# Side-chain substitutions in a nanobody against adenylosuccinate synthetase

The target, an amniote adenylosuccinate synthetase sequence: MTLTNVVLCSLALTKLDILDVLDEIKIGVAYKLGGKRIPYFPANQEILQKVEVEYETMPGWKTDTTGARKWEDLPPKAQNYIRCVENHVGVPVKWVGVGKSRESMIQLF

The starting nanobody: QVQLQESGGGLVQAGGSLRLSCAVSGISVGNLGVYWYRQAPGKQRELVAIILRNGNIEYADSAKGRFTISRDNTKNTVYLQMDNLKPEDTAVYYCNAQDGYNSYWGQGTQVTVSS

Predicted complex (target, then binder):
């Protein structure tokens, strides 16, 4: 076996539709300690109490997504949100849920 | 201004290979998630391969084992190496880049695989 990479996980983003009504969506993109970005979430409880979250704000899409069944059905702003999330997390989003049913789970690849 | 330009498409016989390029200008490719899509006539555009900003890679099931996405930061270019091509791979191939706020598209490059 010549495979040298870690096996990559894929993400499911569920309940995207709960964001449909928001004007703005905040995404936590970094942790800060003493005003400086840190590379991981600290395990120490005393340090953890001092951690701040750096947010990026994205526009909401203000559109009902519960009827979407494929990527192209999603509003462009929702598409941008999903791409932003996966690039900040570093794991591809494969499924997006816009409701409770199996039919509302959109497979992206 | 950010621009993406695809190249490397063409006509190839089944079993052959092509390497597509997505040349990026106006922004460092290392700051982008880059996505290859394809669209065959009469079909919906479909995702083929992903390289995220951090370098993590994923493929659609139809591409696994035959296609390889890669990034060269020195040339500011993302590649799609396509091996063992099949007539079903005939499509216009597009690169798409995301900086987390904006989406950028190239104009596409035609790949035609003859039997």
């Amino acid at each position: 076996m010549t495979l040298t990479n870690v096996v990559l996980c894929s993400l499911a983003l569920t309940k995207l539709d709960i964001l449909d009504v928001l004007d703005e969506i905040k995404i936590g993109v970094a942790y800060k300690l003493g005003g400086k970005r840190i590379p991981y979430f600290p395990a120490n409880q005393e340090i953890l109490q001092k951690v701040e979250v750096e947010y990026e704000t994205m526009p909401g899409w203000k559109t009902d997504t519960t009827g979407a069944r494929k990527w192209e059905d999603l509003p462009p702003k929702a598409q941008n949100y999903i791409r932003c999330v996966e690039n900040h997390v570093g794991v591809p989003v494969k499924w997006v849920g816009v409701g409770k049913s199996r039919e509302s789970m959109i497979q992206l690849f | 201004q950010v621009q993406l330009q695809e190249s490397g498409g063409g006509l190839v016989q089944a079993g052959g290979s092509l390497r597509l390029s997505c040349a990026v200008s106006g922004i460092s490719v290392g700051n982008l998630g880059v996505y290859w899509y394809r669209q065959a006539p009469g079909k919906q555009r479909e995702l083929v391969a992903i390289i995220l900003r951090n370098g993590n890679i994923e493929y659609a099931d139809s591409a696994k084992g035959r296609f390889t996405i890669s990034r060269d930061n020195t040339k500011n270019t993302v590649y799609l190496q396509m091996d063992n091509l099949k007539p079903e791979d005939t499509a216009v191939y597009y690169c798409n880049a995301q900086d987390g706020y904006n989406s950028y598209w190239g104009q596409g490059t035609q790949v035609t695989v003859s039997s």

Residues are numbered sequentially along each chain, not by an antibody scheme. All structures and binding effects described here were computed, not measured.

The site combined a helical face (Arg83, Glu86, Asn87), a loop (Gly90, Val91, Pro92), the terminal Phe109 and a strand bearing Glu56. The binder's Tyr35, Tyr37 and Gln98 met the helix, its CDR2 covered the loop and Phe109, and its Tyr101 reached the strand. Each step modified the running best, initially the starting nanobody.

## Glycine in place of Asn54, asparagine in place of Tyr101

Predicted affinity held steady with this pair. Position 54 in CDR2 lost its hydrogen bond to the target's Gly90 backbone, and position 101 in CDR3 lost its hold on Glu56. The contacts did not explain this tolerance, and the pair was not kept.

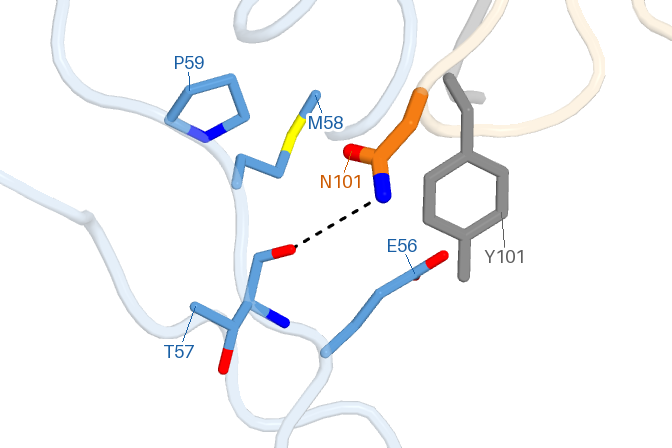
Asparagine in place of Tyr101 near target Glu56 and Met58, with the old side chain gray, the new orange and target residues blue. The close-ups each come from a single predicted structure, whose polar contacts are dashed; only those that persist from model to model count as bonds in the text.

## Phenylalanine in place of Tyr35

This CDR1 substitution was predicted to be detrimental to binding. The ring still lay against the target's Arg83, but without a hydroxyl it could not hydrogen-bond to Glu86 or Asn87. The helix therefore seemed to favor a ring with a polar tip.

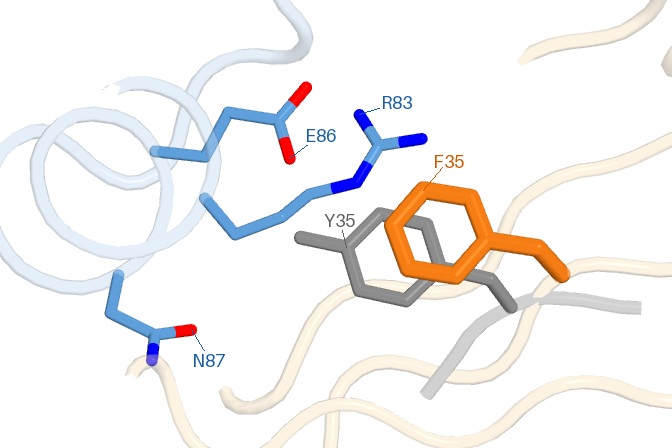
Phenylalanine in place of Tyr35, with target Arg83, Glu86 and Asn87.

## Alanine in place of Gly33, methionine in place of Tyr35

Modelled engagement was greatly reduced, and the binder could not be placed reliably. Methionine lacked the ring and hydroxyl that had met the target's helix, while alanine added bulk near its Asn87. Either could have been responsible.

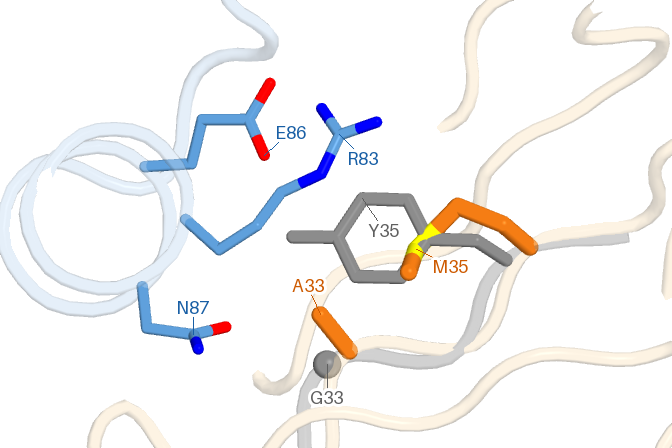
Alanine in place of Gly33 and methionine in place of Tyr35, by target Arg83, Glu86 and Asn87.

## Methionine in place of Glu58

Computed association seemed to hold, and the running best stood. Like glutamate, methionine rested on the target's Pro92 and Phe109, and it also reached Val7. This CDR2 position apparently supplied packing more than charge.

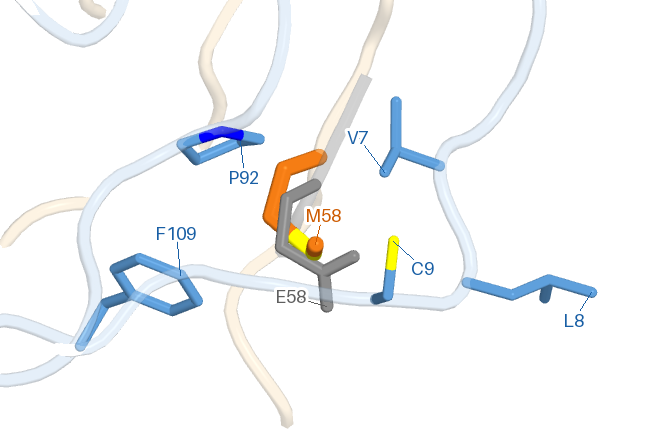
Methionine in place of Glu58, with target Val7, Pro92 and Phe109.

## Tryptophan in place of Tyr35, threonine in place of Leu52

The pair appeared highly detrimental to predicted binding, leaving no dependable complex. The binder's Leu52 had spanned the target's Glu86, Gly90, Val91 and Pro92. Threonine may have underfilled that space, or tryptophan may have crowded the helix.

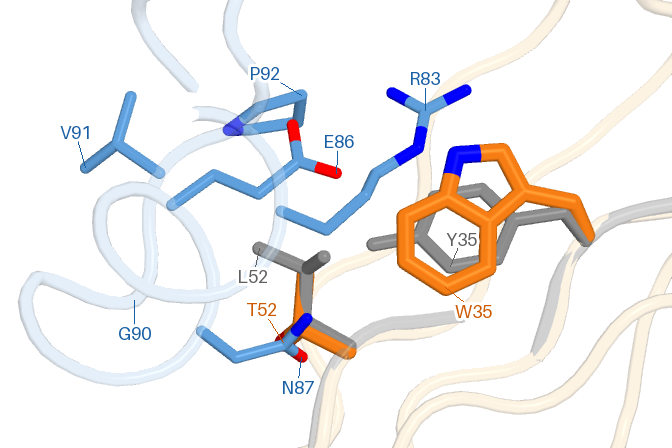
Tryptophan in place of Tyr35 and threonine in place of Leu52, laid onto the earlier pose by target Arg83, Glu86 and Pro92.

## Glutamine in place of Leu52, lysine in place of Tyr101

Predicted affinity fell sharply, with no trustworthy pose. Glutamine brought a polar amide to the target's largely nonpolar loop, and lysine removed the ring beside its Glu56. Since an earlier variant had tolerated losing Tyr101, position 52 was the likelier cause.

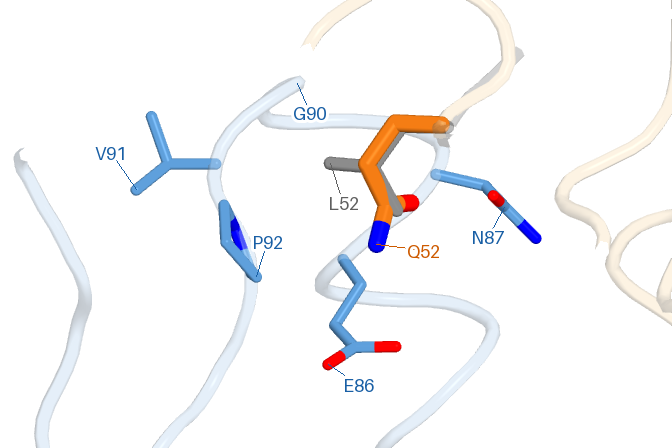
Glutamine in place of Leu52, with target Glu86, Gly90, Val91 and Pro92.

## Phenylalanine in place of Leu52

This substitution alone was computed to be very harmful to binding, and the binder's position became uncertain. Hydrophobicity was evidently insufficient: the space between the target's Glu86 and Pro92 probably suited branched leucine better than a large, flat ring.

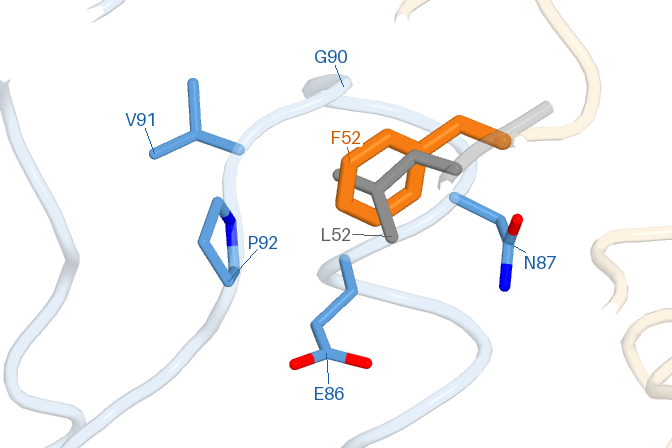
Phenylalanine in place of Leu52, with target Glu86, Gly90, Val91 and Pro92.

## Asparagine in place of Gln98

Modelled engagement improved, and this variant became the running best. Shorter by one methylene, the CDR3 side chain stayed against the target's Arg83 and gained a hydrogen bond to Asn80. That better-placed amide plausibly outweighed losses elsewhere, including the bond from the binder's Tyr35 to the target's Asn87.

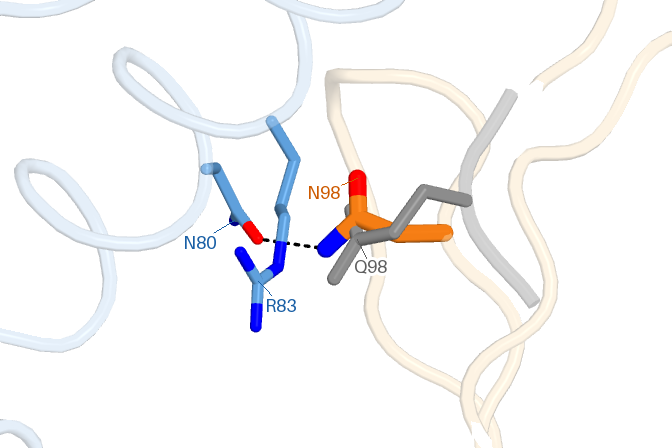
Asparagine in place of Gln98, with target Asn80 and Arg83.

## Aspartate in place of Ile50, alanine in place of Leu52

Predicted association deteriorated severely, and no credible pose emerged. Aspartate put a charge where isoleucine had met the target's Phe109, and alanine removed most of the side chain covering its loop. Both plausibly eroded CDR2's nonpolar contact.

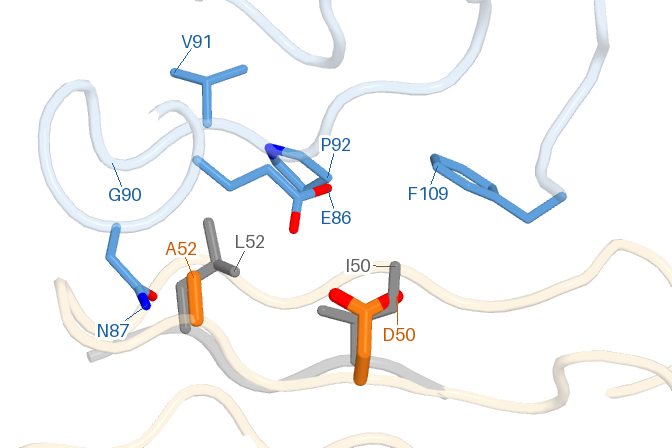
Aspartate in place of Ile50 and alanine in place of Leu52, laid onto the earlier pose by target Glu86, Pro92 and Phe109.

## Valine in place of Leu52, aspartate in place of Asn98

The pair appeared detrimental to modelled binding. Valine kept most of leucine's contacts but missed the target's Val91. Aspartate stayed against Arg83, forming no salt bridge despite its charge, and lost the bond to Asn80. The two losses could not be weighed separately.

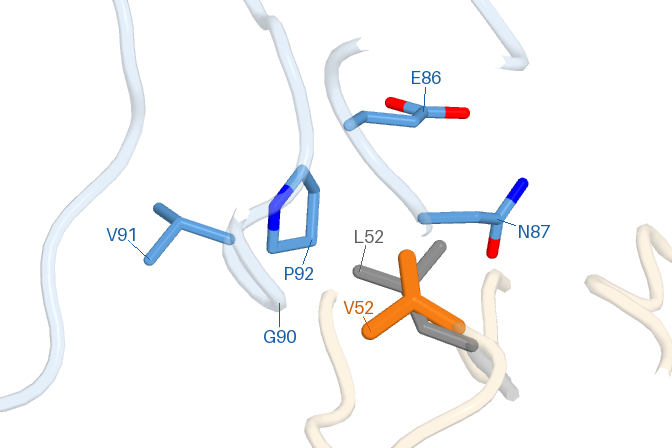
Valine in place of Leu52, with target Glu86, Gly90, Val91 and Pro92.

## Tyrosine in place of Glu58

Predicted affinity was about unchanged, and glutamate was retained. The ring lay on the target's same Pro92 and Phe109, while the binder's Ile50 slipped from Phe109 and its Leu52 from Pro92. Packing appeared to be redistributed without net benefit.

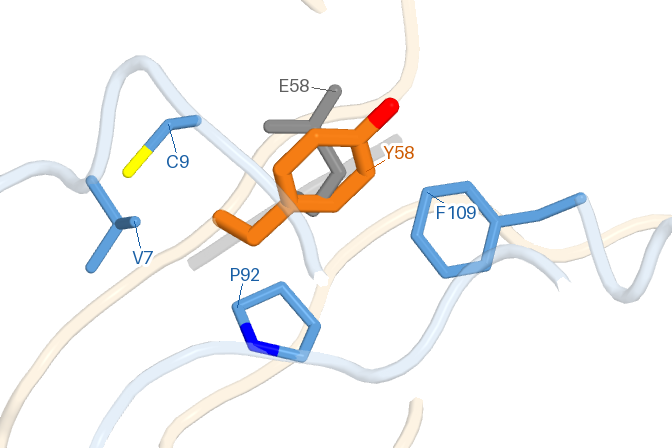
Tyrosine in place of Glu58, with target Pro92 and Phe109.

## Glutamate in place of Asn98, aspartate in place of Ser103

These CDR3 substitutions were predicted to impair binding greatly, and yielded no reliable complex. Glutamate replaced the amide bonded to the target's Asn80 with a longer, charged group. Aspartate added another charge nearby, where serine had only grazed Asn80. This step could not distinguish their effects.

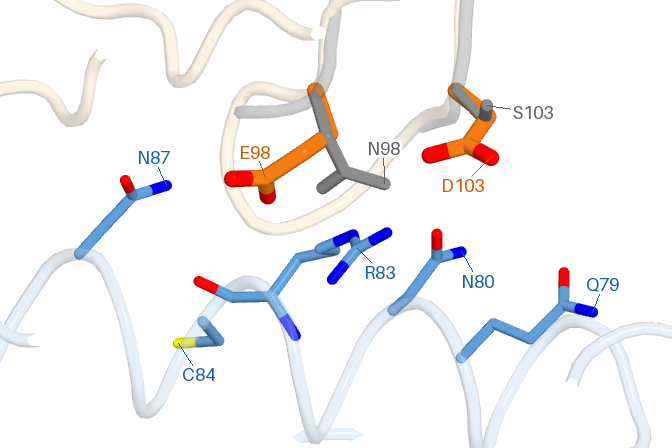
Glutamate in place of Asn98 and aspartate in place of Ser103, laid onto the earlier pose by target Asn80 and Arg83.

## Glutamate in place of Ile50, tryptophan in place of Tyr59

Computed engagement was much reduced, with the pose unresolved. An acid again replaced the isoleucine facing the target's Phe109, probably a poor partner for that ring. Tryptophan, at a position that had scarcely reached Phe109, may also have contributed.

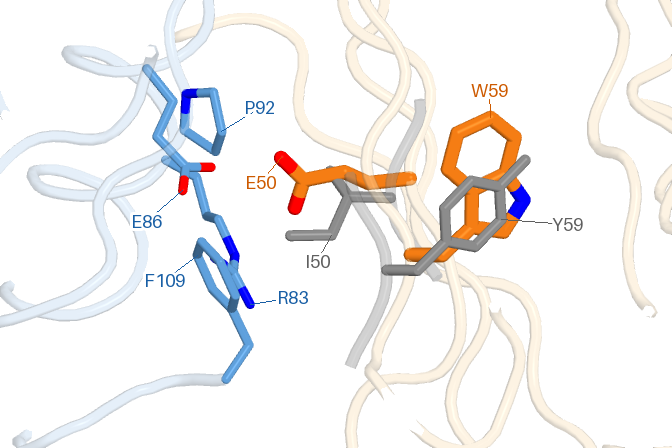
Glutamate in place of Ile50 and tryptophan in place of Tyr59, near target Pro92 and Phe109.

## Alanine in place of Leu32, aspartate in place of Ser103

Modelled association improved, and both substitutions entered the running best. The contacts offered no explanation: position 32 in CDR1 made no persistent contact before or after, and position 103 still only brushed the target's Asn80. Neither could be credited alone, although the result cast suspicion on the binder's Glu98 in the earlier acidic pair.

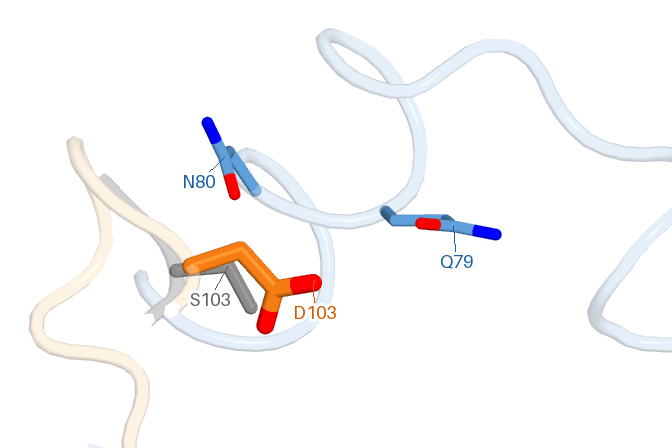
Aspartate in place of Ser103, with target Gln79 and Asn80.

## Serine in place of Asn56, glycine in place of Asn98

The pair appeared strongly detrimental to predicted binding. Serine preserved CDR2's hydrogen bond to the target's Gly90 backbone. Glycine gave up Asn80 and Arg83 for a backbone bond to Asn87, making position 98 the more probable cause.

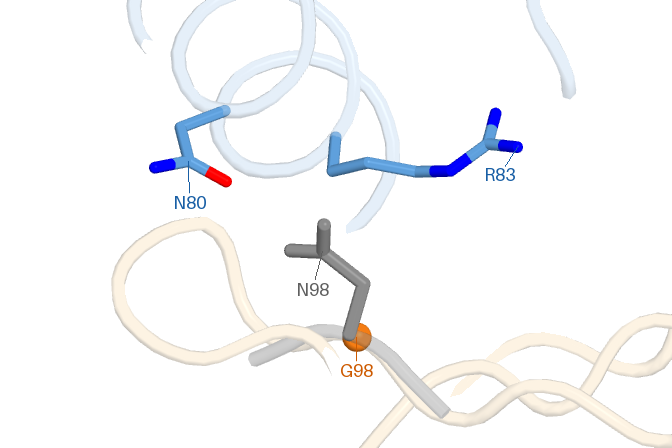
Glycine in place of Asn98, with target Asn80 and Arg83.

## Threonine in place of Ile57

Predicted affinity remained comparable, and the substitution was not adopted. Neither side chain at this CDR2 position made lasting contact with the target, which probably explained the indifference.

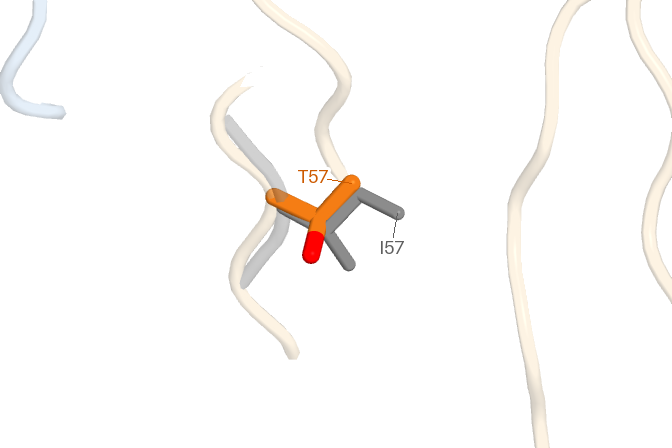
Threonine in place of Ile57, with no target residue close enough to be drawn.

## Tyrosine in place of Ile50

This substitution was computed to be highly unfavorable for binding. Tyrosine kept the target's Phe109 and added Pro92, so its own contacts did not explain the decline. Its bulk may have disturbed the fit, as the binder's Tyr101 also lost contact with the target's Met58.

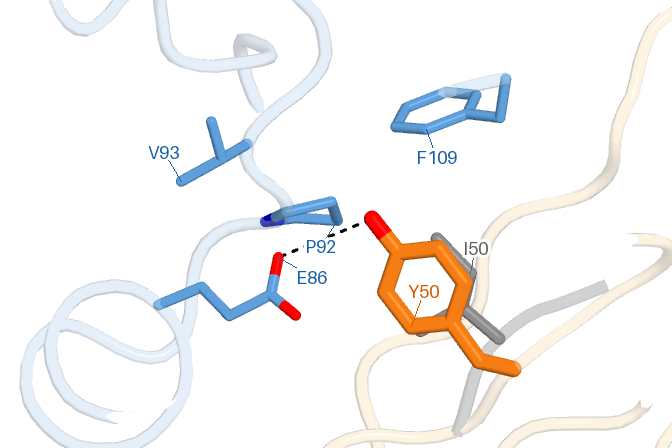
Tyrosine in place of Ile50, with target Pro92 and Phe109.

## Lysine in place of Gly100

Modelled engagement was reduced, despite a new salt bridge to the target's Glu56. Glycine had sat close to the target's Met58 and helix. A long side chain may have strained this turn of CDR3 by more than the charge pair repaid.

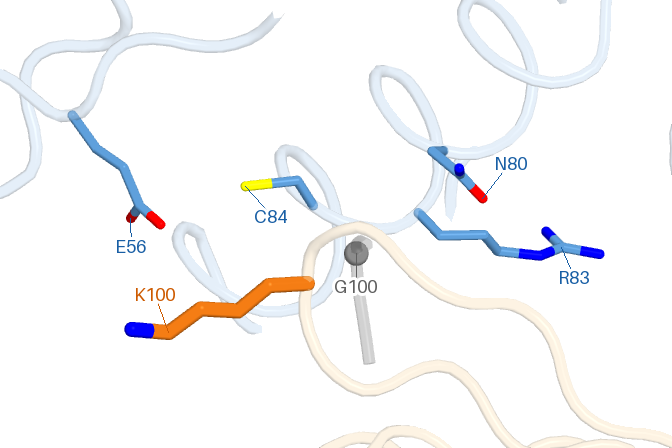
Lysine in place of Gly100, with target Glu56, Asn80 and Arg83.

## Threonine in place of Tyr101

Predicted association deteriorated. The backbone bond to the target's Asn80 survived, but the hydrogen bond to Glu56 and the packing on Glu56 and Met58 vanished. Because asparagine had been tolerated here alongside Gly54 in the starting design, the ring's value probably depended on context.

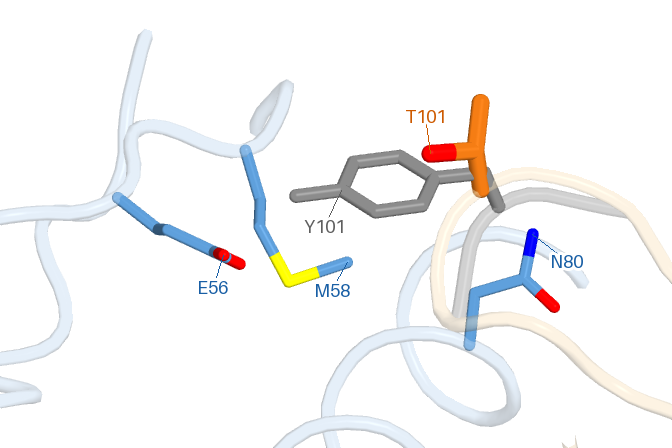
Threonine in place of Tyr101, with target Glu56, Met58 and Asn80.

## The final design and the target's preferences

The best design overall: QVQLQESGGGLVQAGGSLRLSCAVSGISVGNAGVYWYRQAPGKQRELVAIILRNGNIEYADSAKGRFTISRDNTKNTVYLQMDNLKPEDTAVYYCNANDGYNDYWGQGTQVTVSS

It carried alanine in place of Leu32, asparagine in place of Gln98 and aspartate in place of Ser103. Its predicted binding far surpassed that of the starting design, although the interface was modelled with only moderate confidence.

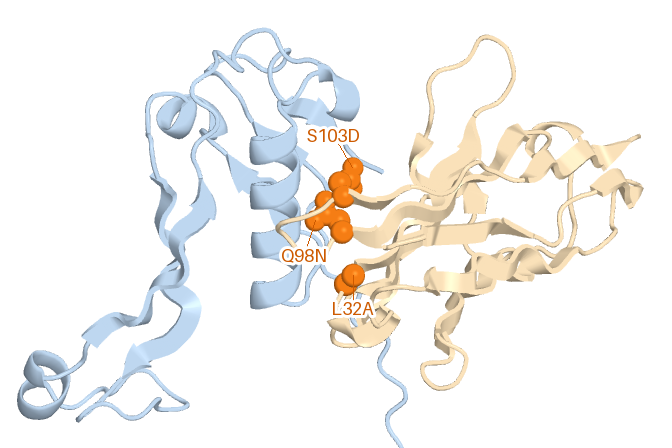
The final complex, with the target pale blue, the binder pale orange and side chains differing from the start as orange spheres.

Against the target's helix, the predictions favored a hydroxyl-bearing ring at binder position 35, for Arg83 and Glu86, and a short amide at 98, for Asn80 and Arg83. Against its loop and Phe109, they favored medium, branched hydrophobic residues: isoleucine at 50 and leucine at 52. Glycine at 100 and, in the final context, tyrosine at 101 suited the region near the target's Glu56 and Met58. Alanine at 32 and aspartate at 103 were favored as a pair, while 57 and 58 tolerated the alternatives tried.

The predictions argued against aromatic rings at 50 or 52, lysine at 100 and loss of the hydroxyl at 35. Less conclusively, since these came in pairs, they disfavored acids at 50 or 98, glycine at 98, and smaller or polar residues at 52.